Design review: an antibody Fv against a SPOR domain-containing protein from Roseobacteraceae

Target sequence: MTPQKRIPLSLLGAATGLILASLATGAQAACYVEFKAKKDNPLQLFHEVVRIEGPCTQANARAQLQQRLARQGITLLKVMSVRDE

Starting design: VH: DVQLQESGPSLVKPSQTLSLTCSVTGDSIESGEWSWIRKFPGNRLEYMGYVYDREFSNYNPSLKSRISITRDTSKNQYYLDLNSVTTEDTATYYCANFDNAYWGQGTLVTVSA VL: DIVLTQSPATLSVTPGNSVSLSCRASQSEDVLFHWYQQKSHESPRLLIKYTSVRESGIPSRFRGRGRGTRFRLSINSVETEDFGMYFCQQDNLHSTTFGGGTKLEIK

Computed backbone of the complex, before any changes:
């Protein structure tokens, strides 16, 4: 597996537990977050879109994703964008 | 094999919108980071931005007020629109996908009255 | 944004000799680093990804290394097909930028 091809997190997330479950929030609007992250040893790079709960802001997205990814040994590098849908 | 091909005008007048198409064959653009890069006279490369899954996009801040990158997955094409061009936008424009090291052949666009 | 400074701007070499091209980043943390070759009238070609990993099909005479803010591309025993432009690229995942390039030319 070569790091020059960005590996879809959906292919690796299931094996590594990186499937960030979209929780039914009961709200009609959903907040989607585009982010980039890495995991070392071996180096793996992630570029994904996931759903988060609560305010659709950079700060909330970063806080939630850092916590969720850290449990899997994955470092959040940047929240690229957030979008209410 | 995967091919990316730029198409569009080779000459654009100042203040107009530069519009280019990247046609992709051999792979689907429905996923991944589909980018535009330009090379100025003098060999300086500038990353312009990308369109991504679910139509997310990100742009070089220096272009943010003028640039739009979009896609049409049914045609397997993605597009560059650069508004309000000046002669300083004269460059060779490339479409690219860095994840798989795909590059188009490039198309020279001259901005001239 | 991270600024990439490539040096020298032009490097003249006789085929058979070895060269080293430099790229310095203005910041060091979380920089993903790549090298491209662009010959006249061609598109850029990825040579080295992630500092030191050769892309498939790239000859072993091309080697990348780097640490911190300092990155180098070595070409051992330059061949005539190696002449052209070389660009470094960084992706700090905030932005993607390219160096100004090094022209490798026949001496």
């Amino acid at each position: 597996m070569t790091p020059q091809k960005r590996i879809p997190l959906s292919l690796l997330g299931a094996a590594t537990g990186l499937i960030l479950a979209s929780l039914a929030t009961g709200a009609q609007a959903a907040c989607y977050v585009e982010f980039k992250a890495k995991k070392d040893n071996p180096l793996q790079l992630f570029h994904e879109v996931v759903r988060i709960e609560g305010p659709c802001t950079q700060a909330n997205a970063r806080a939630q994703l850092q916590q969720r990814l850290a449990r899997q040994g994955i470092t959040l590098l940047k929240v690229m964008s957030v979008r209410d849908e | 094999d995967v091919q990316l091909q730029e198409s569009g005008p080779s000459l654009v007048k100042p203040s107009q919108t530069l519009s280019l198409t990247c046609s992709v064959t051999g792979d689907s653009i429905e996923s991944g980071e589909w980018s535009w890069i330009r090379k100025f006279p003098g060999n300086r490369l500038e990353y312009m931005g990308y369109v991504y899954d679910r139509e997310f996009s990100n742009y070089n801040p220096s272009l943010k007020s003028r640039i739009s990158i979009t896609r049409d997955t049914s045609k397997n094409q993605y597009y560059l629109d650069l508004n309000s061009v000046t002669t300083e936008d004269t460059a060779t424009y490339y479409c690219a996908n860095f994840d798989n090291a795909y590059w188009g052949q490039g198309t020279l666009v001259t901005v001239s009255a | 944004d991270i600024v990439l400074t490539q040096s020298p701007a032009t490097l003249s070499v006789t085929p058979g000799n070895s060269v080293s091209l430099s790229c310095r980043a203005s910041q060091s943390e979380d920089v993903l680093f790549h090298w491209y070759q662009q010959k006249s009238h061609e598109s850029p070609r990825l040579l080295i990804k992630y500092t030191s990993v050769r892309e498939s099909g790239i000859p072993s005479r091309f080697r990348g290394r780097g640490r911190g803010t300092r990155f180098r591309l070595s070409i051992n025993s330059v061949e005539t097909e190696d002449f052209g432009m070389y660009f470094c690229q960084q992706d700090n995942l905030h932005s993607t930028t390219f160096g100004g390039g090094t022209k490798l030319e026949i001496k």

The prefixes H: and L: mark the binder's heavy and light chains, and unprefixed residues belong to the target. Numbering runs sequentially along each chain, without an antibody numbering scheme. All structures and effects on binding described here came from computation, and none was measured.

The site lay mainly on the target's strands. Heavy-chain CDR-H2 covered Y32, E34, H47, V49 and R83, while the light chain met K36, L43, L45 and L77. Outside these strands, R6 formed salt bridges with H:E33, H:D99 and L:D91. Each variant was compared with the working design, the best up to that point.

(1) H:Y50S with L:K49H gave a large predicted loss, and no reliable pose emerged. H:Y50 had packed against E34 and H47 and hydrogen-bonded to E34, whereas framework residue L:K49 only grazed Q4. Serine's shorter reach was the likelier cause, though the changes were not separated.

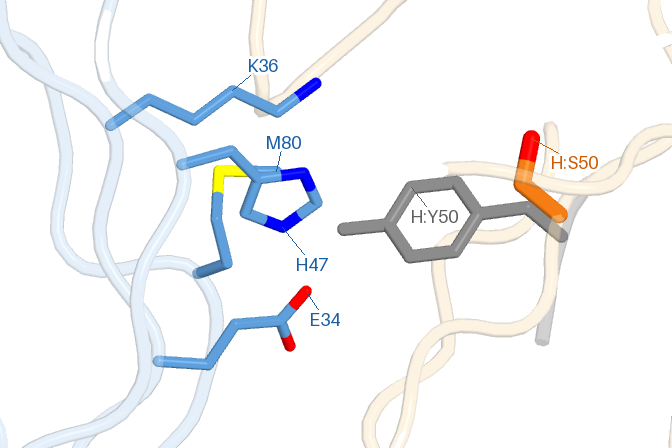
H:Y50S overlaid on the earlier pose near E34, K36, H47 and M80, with the old side chain gray, the new one orange and target residues blue. Each close-up shows one of several predicted models, with close polar atoms joined by dashes; the text counts only contacts that most of the models share.

(2) With H:D53N, the modelled interface deteriorated sharply, leaving the pose uncertain. This CDR-H2 aspartate had no stable target contact, so the contacts did not explain the cost of removing its charge.

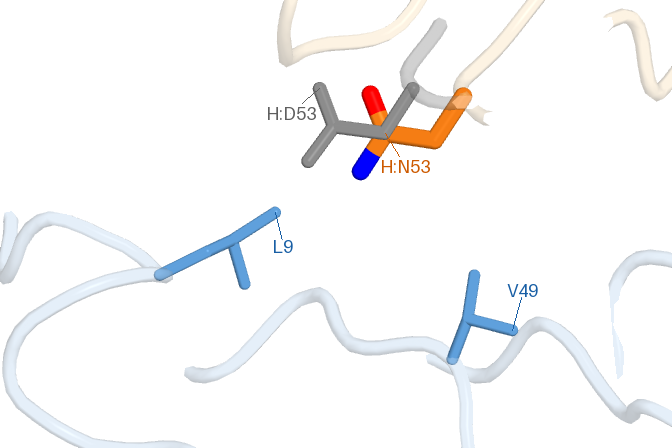
H:D53N, with target L9 and V49.

(3) H:E55G was predicted to bind more tightly and became the working design. Both residues only brushed R83. Glycine may have eased the CDR-H2 turn, but no new contact accounted for the gain.

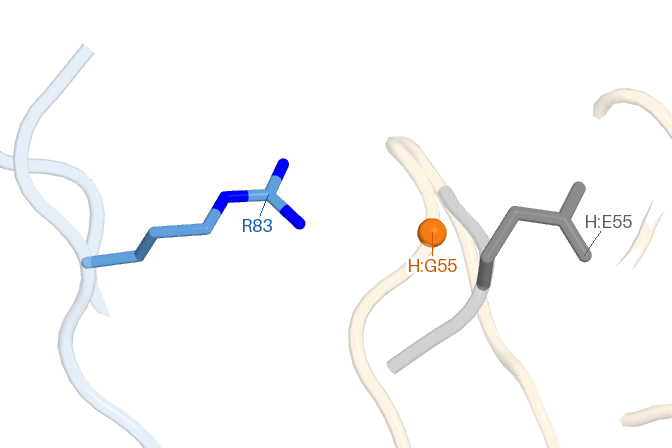
H:E55G beside target R83.

(4) H:F56S, L:Y50N and L:V53P together brought a heavy predicted loss, with no dependable pose. H:F56 had lain across Y32, E34, V49, S81 and R83, and L:Y50 against L45, while L:V53 had no regular partner. Replacing two rings with small polar groups probably removed too much packing.

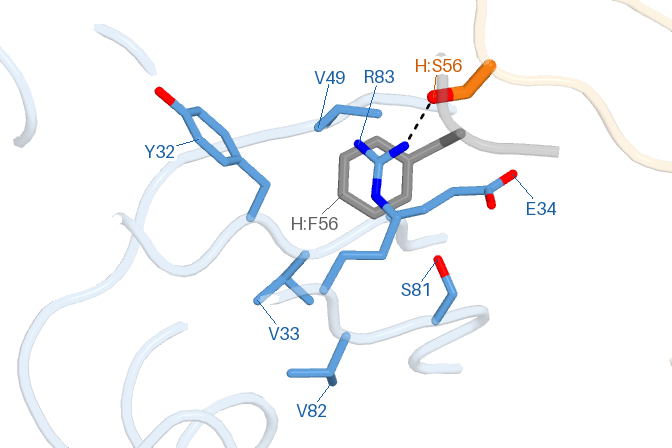
H:F56S, with target Y32, E34, V49, S81 and R83.

(5) The variant carrying H:Y50K and L:V53S was predicted to bind far more weakly and could not be placed reliably. L:V53 had no lasting contact to lose. Lysine might have complemented E34, but it lacked the flat ring that H:Y50 set against E34 and H47.

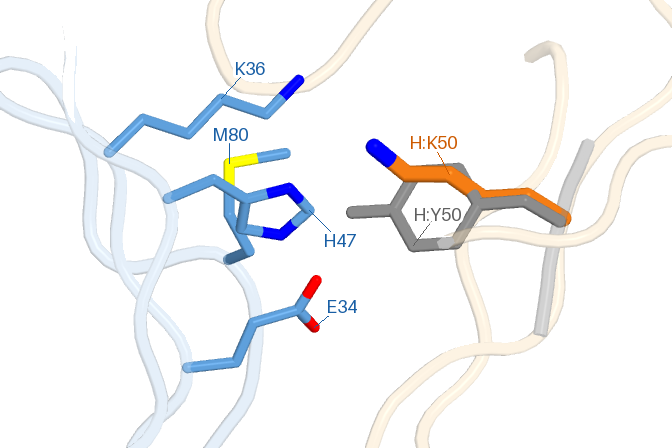
H:Y50K overlaid on the earlier pose near target E34, K36, H47 and M80.

(6) Combining H:Y50M, L:Y50N and L:H94S gave a predicted loss. H:M50 lost the hydrogen bond to E34 and scarcely reached H47, and L:N50 packed against P3 instead of L45. Position L:94 exchanged a faint contact with K78 for a hydrogen bond to K36. The pose shifted and gained a salt bridge from H:D53 to R6, but the new contacts apparently could not replace the tyrosines.

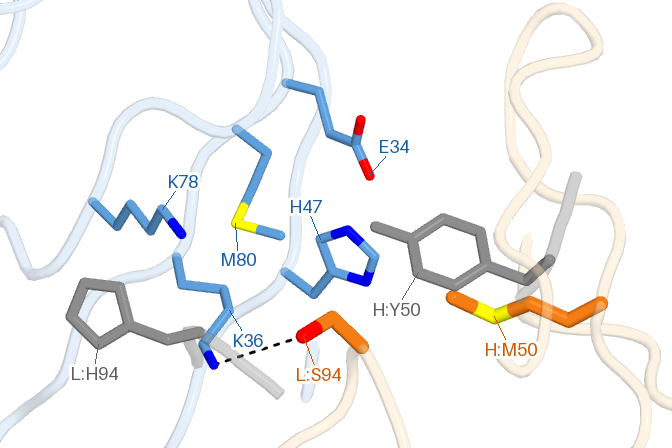
H:Y50M and L:H94S, with target E34, K36, H47, K78 and M80.

(7) The modelled interface improved with H:D99Y and L:N92Y, and both were carried forward. In CDR-H3, H:Y99 gave up the salt bridge to R6 and only skimmed R6 and H47. In CDR-L3, where asparagine had made no firm contact, L:Y92 packed against K36, L45 and L77. It also hydrogen-bonded to the backbone of A37 and F46, and through its own backbone to K36. This suggested that L:Y92 drove the gain, although the pose moved and neither change was tested alone.

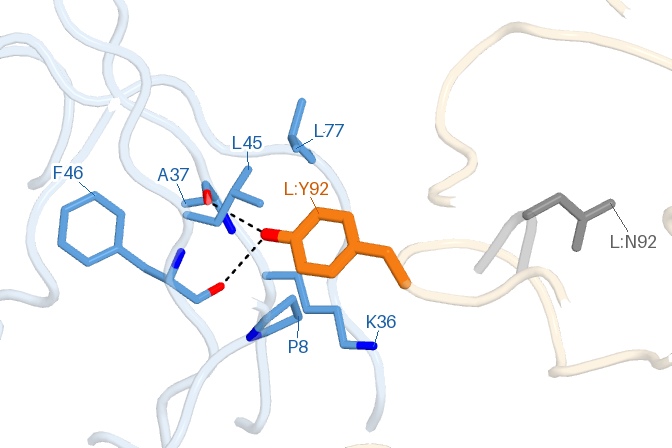
L:N92Y, with the old binder overlaid on the new pose, near target K36, A37, L45, F46 and L77.

(8) H:E33S left predicted binding about level and was not kept. The CDR-H1 glutamate by then barely reached H47, and serine had no consistent contact. In the shifted pose H:Y99 hydrogen-bonded to H47, perhaps offsetting any small cost.

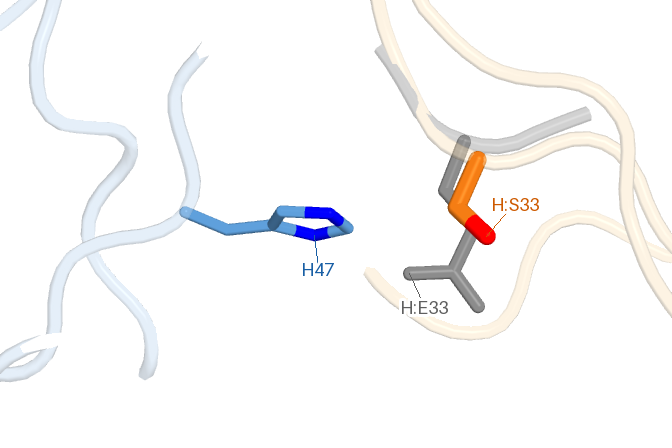
H:E33S beside target H47.

(9) H:R54D caused a large predicted loss, and the complex had no trustworthy pose. The arginine had packed against Y32 and V49, hydrogen-bonded to Y32 and formed a salt bridge with E85, while its backbone bonded to R83. Aspartate was probably too short for that packing and likely repelled E85.

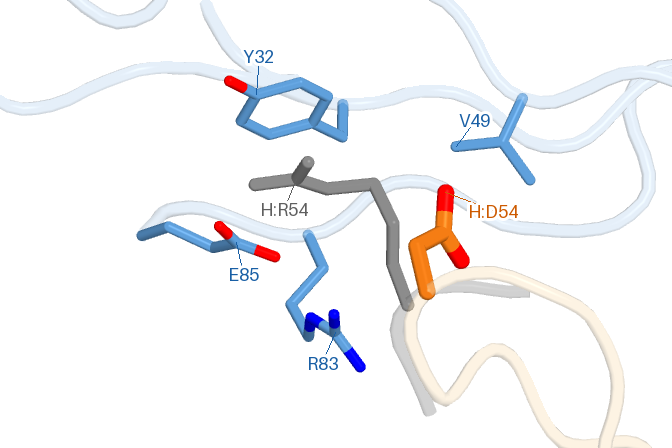
H:R54D overlaid on the earlier pose near target Y32, V49, R83 and E85.

(10) After L:L32H, the modelled interface deteriorated greatly. This CDR-L1 position switched its packing from P8 to L45, and as the pose moved, L:Y92 lost its hydrogen bonds to the A37 and F46 backbone. The more polar histidine may have suited these nonpolar neighbours poorly.

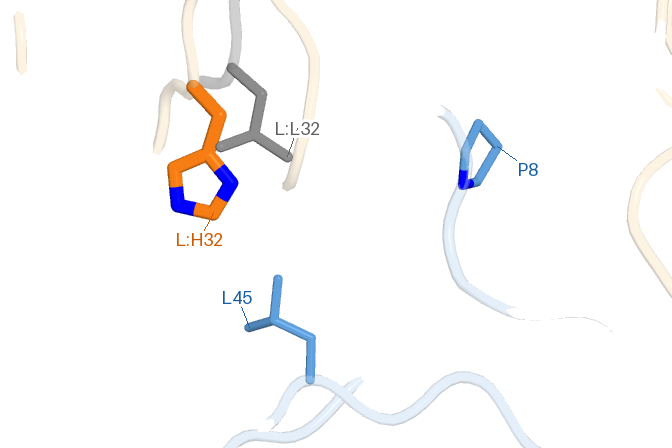
L:L32H, with target P8 and L45.

(11) H:S31K, H:Y52S and H:Y99D together were predicted to bind much more weakly, with no credible pose. H:S31 and H:Y99 had made little or no contact. H:Y52, however, had covered E34, H47 and V49 and hydrogen-bonded to K5 and the H47 backbone, so shrinking it to serine was the leading suspect.

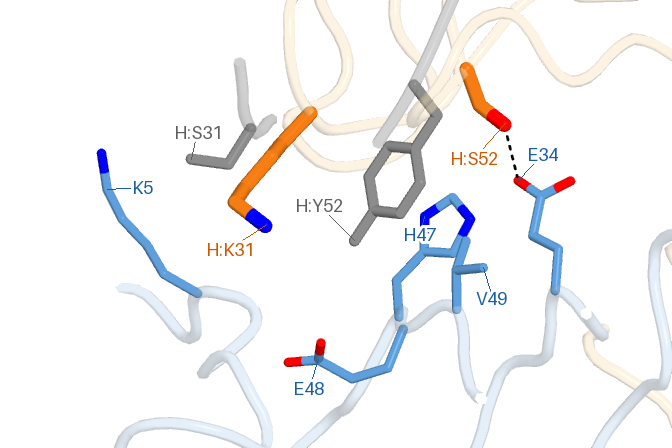
H:Y52S and H:S31K, with target K5, E34, H47, E48 and V49.

(12) H:R54L produced a steep predicted loss. Leucine kept the V49 packing and the backbone bond to R83, but lost Y32 and the E85 salt bridge. The pose shifted, and L:Y92 lost its bonds to A37 and F46. A hydrophobic side chain seemed able to do only part of arginine's job.

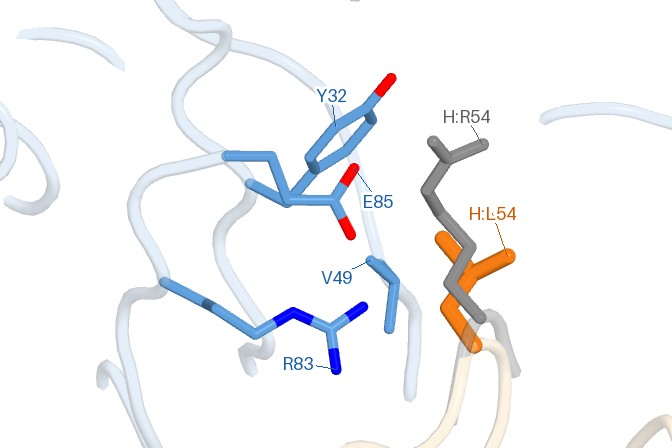
H:R54L, with target Y32, V49, R83 and E85.

(13) Predicted binding was essentially unchanged by H:D53E with H:F98G, and neither was retained. H:D53 had by then formed a salt bridge with K5, whereas glutamate merely grazed V49, so that bridge appeared dispensable. Neither residue at H:98 engaged the target steadily.

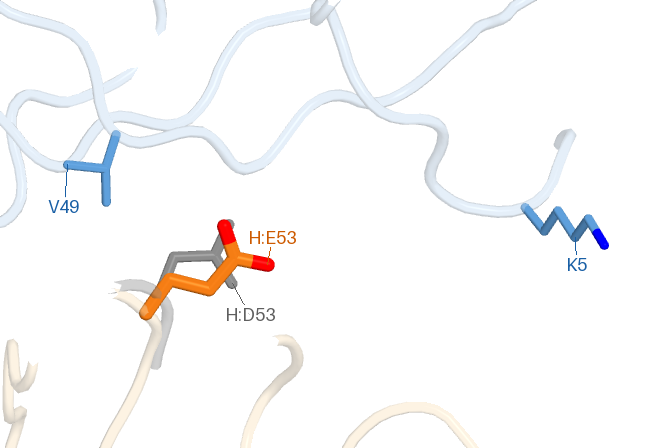
H:D53E, with target K5 and V49.

(14) H:Y52I yielded a predicted gain and joined the working design. Isoleucine packed only against H47, giving up tyrosine's hydrogen bonds and its packing with E34 and V49. The pose shifted, and H:F56 lost contact with S81 and V82, but H:E33 and H:Y50 both gained hydrogen bonds to H47. The compact side chain may have let its neighbours close around that histidine.

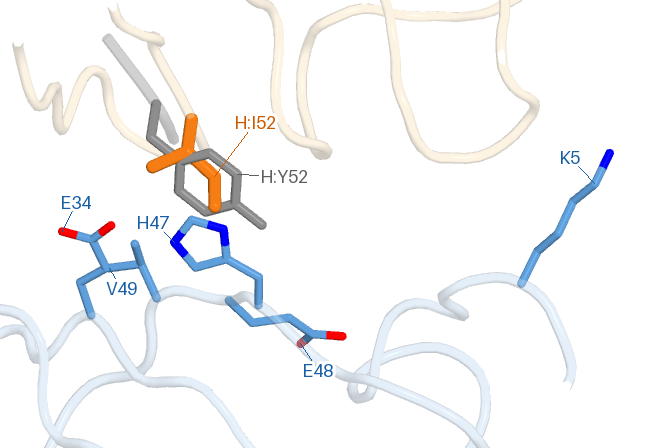
H:Y52I, with target K5, E34, H47, E48 and V49.

(15) Pairing H:R54L with L:Y92N made the modelled interface deteriorate severely. Leucine still packed against Y32 and V49 but lost the links to R83 and E85. L:N92 kept none of tyrosine's contacts with K36, L45 and L77, and a new salt bridge from L:D91 to K36 did not compensate. Since H:R54L had already been costly alone, the share due to L:Y92N remained unclear.

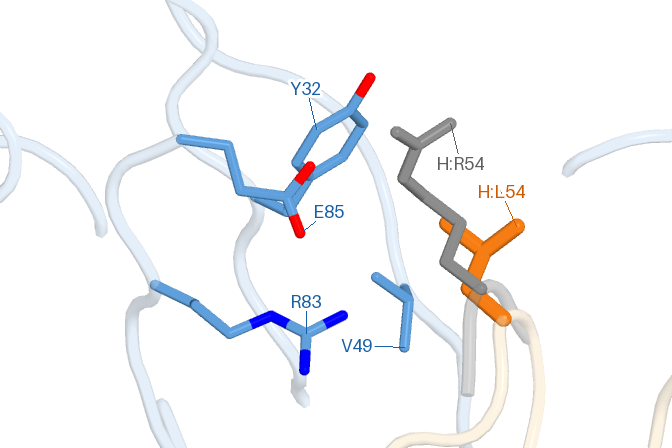
H:R54L, with target Y32, V49, R83 and E85.

(16) The variant with H:D53P, H:N100K and L:L93D was predicted to bind more weakly. Proline removed an acid close to E48 but loosened the packing on V49, and H:K100 lost a marginal contact with K5. L:L93 had packed against K36 and L77, with a backbone bond to K78; aspartate offered only a backbone bond to K36. The pose moved, and H:Y50 lost its bond to H47. Reduced nonpolar packing at L:93 plausibly contributed.

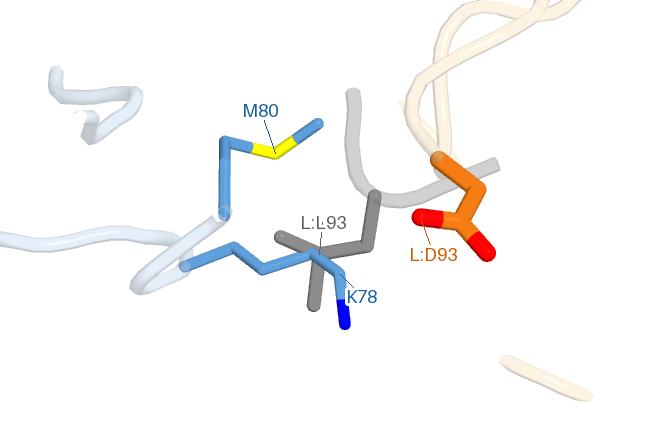
L:L93D, with the old binder overlaid on the new pose, near target K78 and M80.

(17) H:Y99K, L:L32F and L:E55D delivered a predicted gain, and all three were adopted. H:K99 gave up tyrosine's packing on R6, and position L:55 stayed out of regular contact. L:F32 packed against L45, as leucine had. In the adjusted pose, L:Y92 left L77 but regained its K36 packing and its bonds to the A37 and F46 backbone. The larger nonpolar ring may have helped seat L:Y92, though no change was isolated.

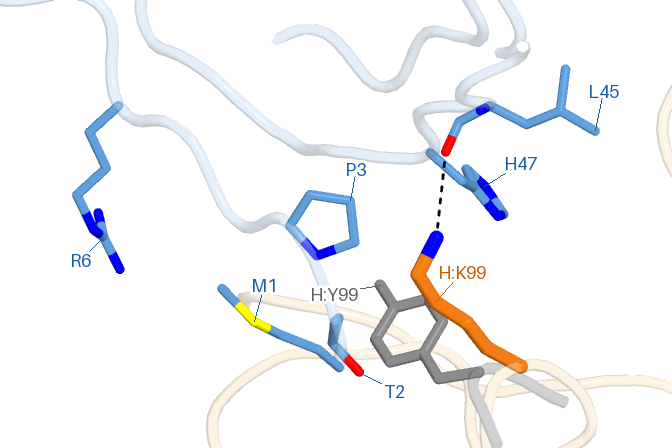
H:Y99K, with target P3, R6, L45 and H47.

(18) With H:I52N and H:K99M, the predicted loss was large and the pose unresolved. H:K99 had no stable partner, whereas H:I52 had packed against H47. As with serine earlier, a small polar residue at H:52 was the more likely cause.

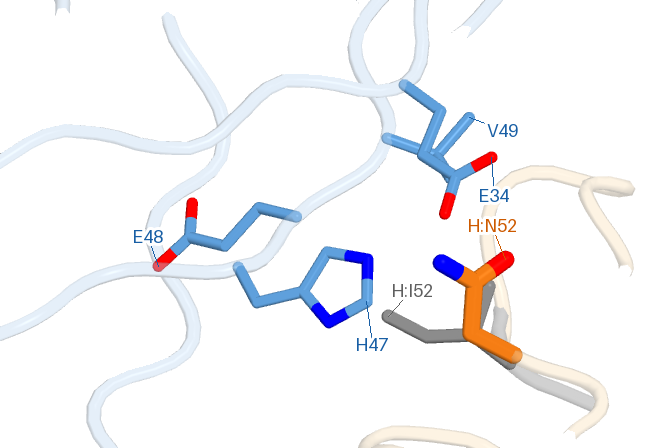
H:I52N overlaid on the earlier pose near target E34, H47, E48 and V49.

Variant 17 was the best overall, with a confidently modelled interface and much tighter predicted binding than the start. It differed from the start by H:Y52I, H:E55G, H:D99K, L:L32F, L:E55D and L:N92Y.

Final design: VH: DVQLQESGPSLVKPSQTLSLTCSVTGDSIESGEWSWIRKFPGNRLEYMGYVIDRGFSNYNPSLKSRISITRDTSKNQYYLDLNSVTTEDTATYYCANFKNAYWGQGTLVTVSA VL: DIVLTQSPATLSVTPGNSVSLSCRASQSEDVFFHWYQQKSHESPRLLIKYTSVRDSGIPSRFRGRGRGTRFRLSINSVETEDFGMYFCQQDYLHSTTFGGGTKLEIK

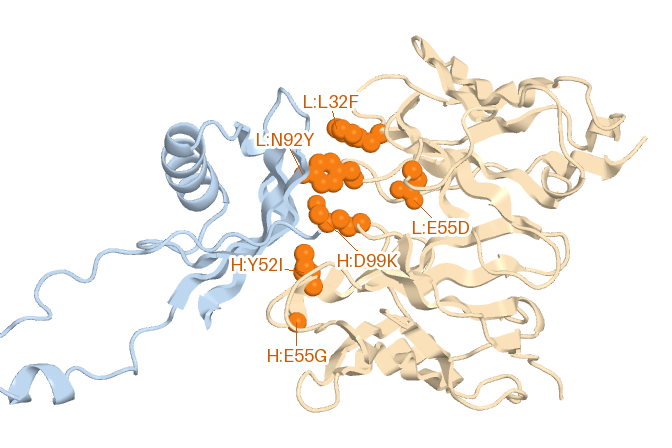
The final complex, with the target pale blue, the binder pale orange and side chains that differ from the start as orange spheres.

In the heavy chain, the predictions favored arginine at H:54, whose length and charge suited Y32, V49 and E85, and isoleucine over tyrosine at H:52 against H47. The best designs also kept H:Y50 to pack and hydrogen-bond at E34 and H47, H:F56 to cover the patch from Y32 to R83, an acid at H:53 and glycine at H:55.

In the light chain, the predictions favored tyrosine at L:92, reaching the A37 and F46 backbone, with nonpolar packing from L:F32 and L:Y50 on L45 and from L:L93 on K36 and L77. These preferences rested largely on combined changes. The salt bridges to R6 were absent from the final interface.

The predictions argued most directly against H:R54D, H:R54L, H:D53N and L:L32H, each costly alone. Less directly, they disfavored replacing H:Y50 or putting small polar residues at H:52, H:56, L:50, L:92 or L:93.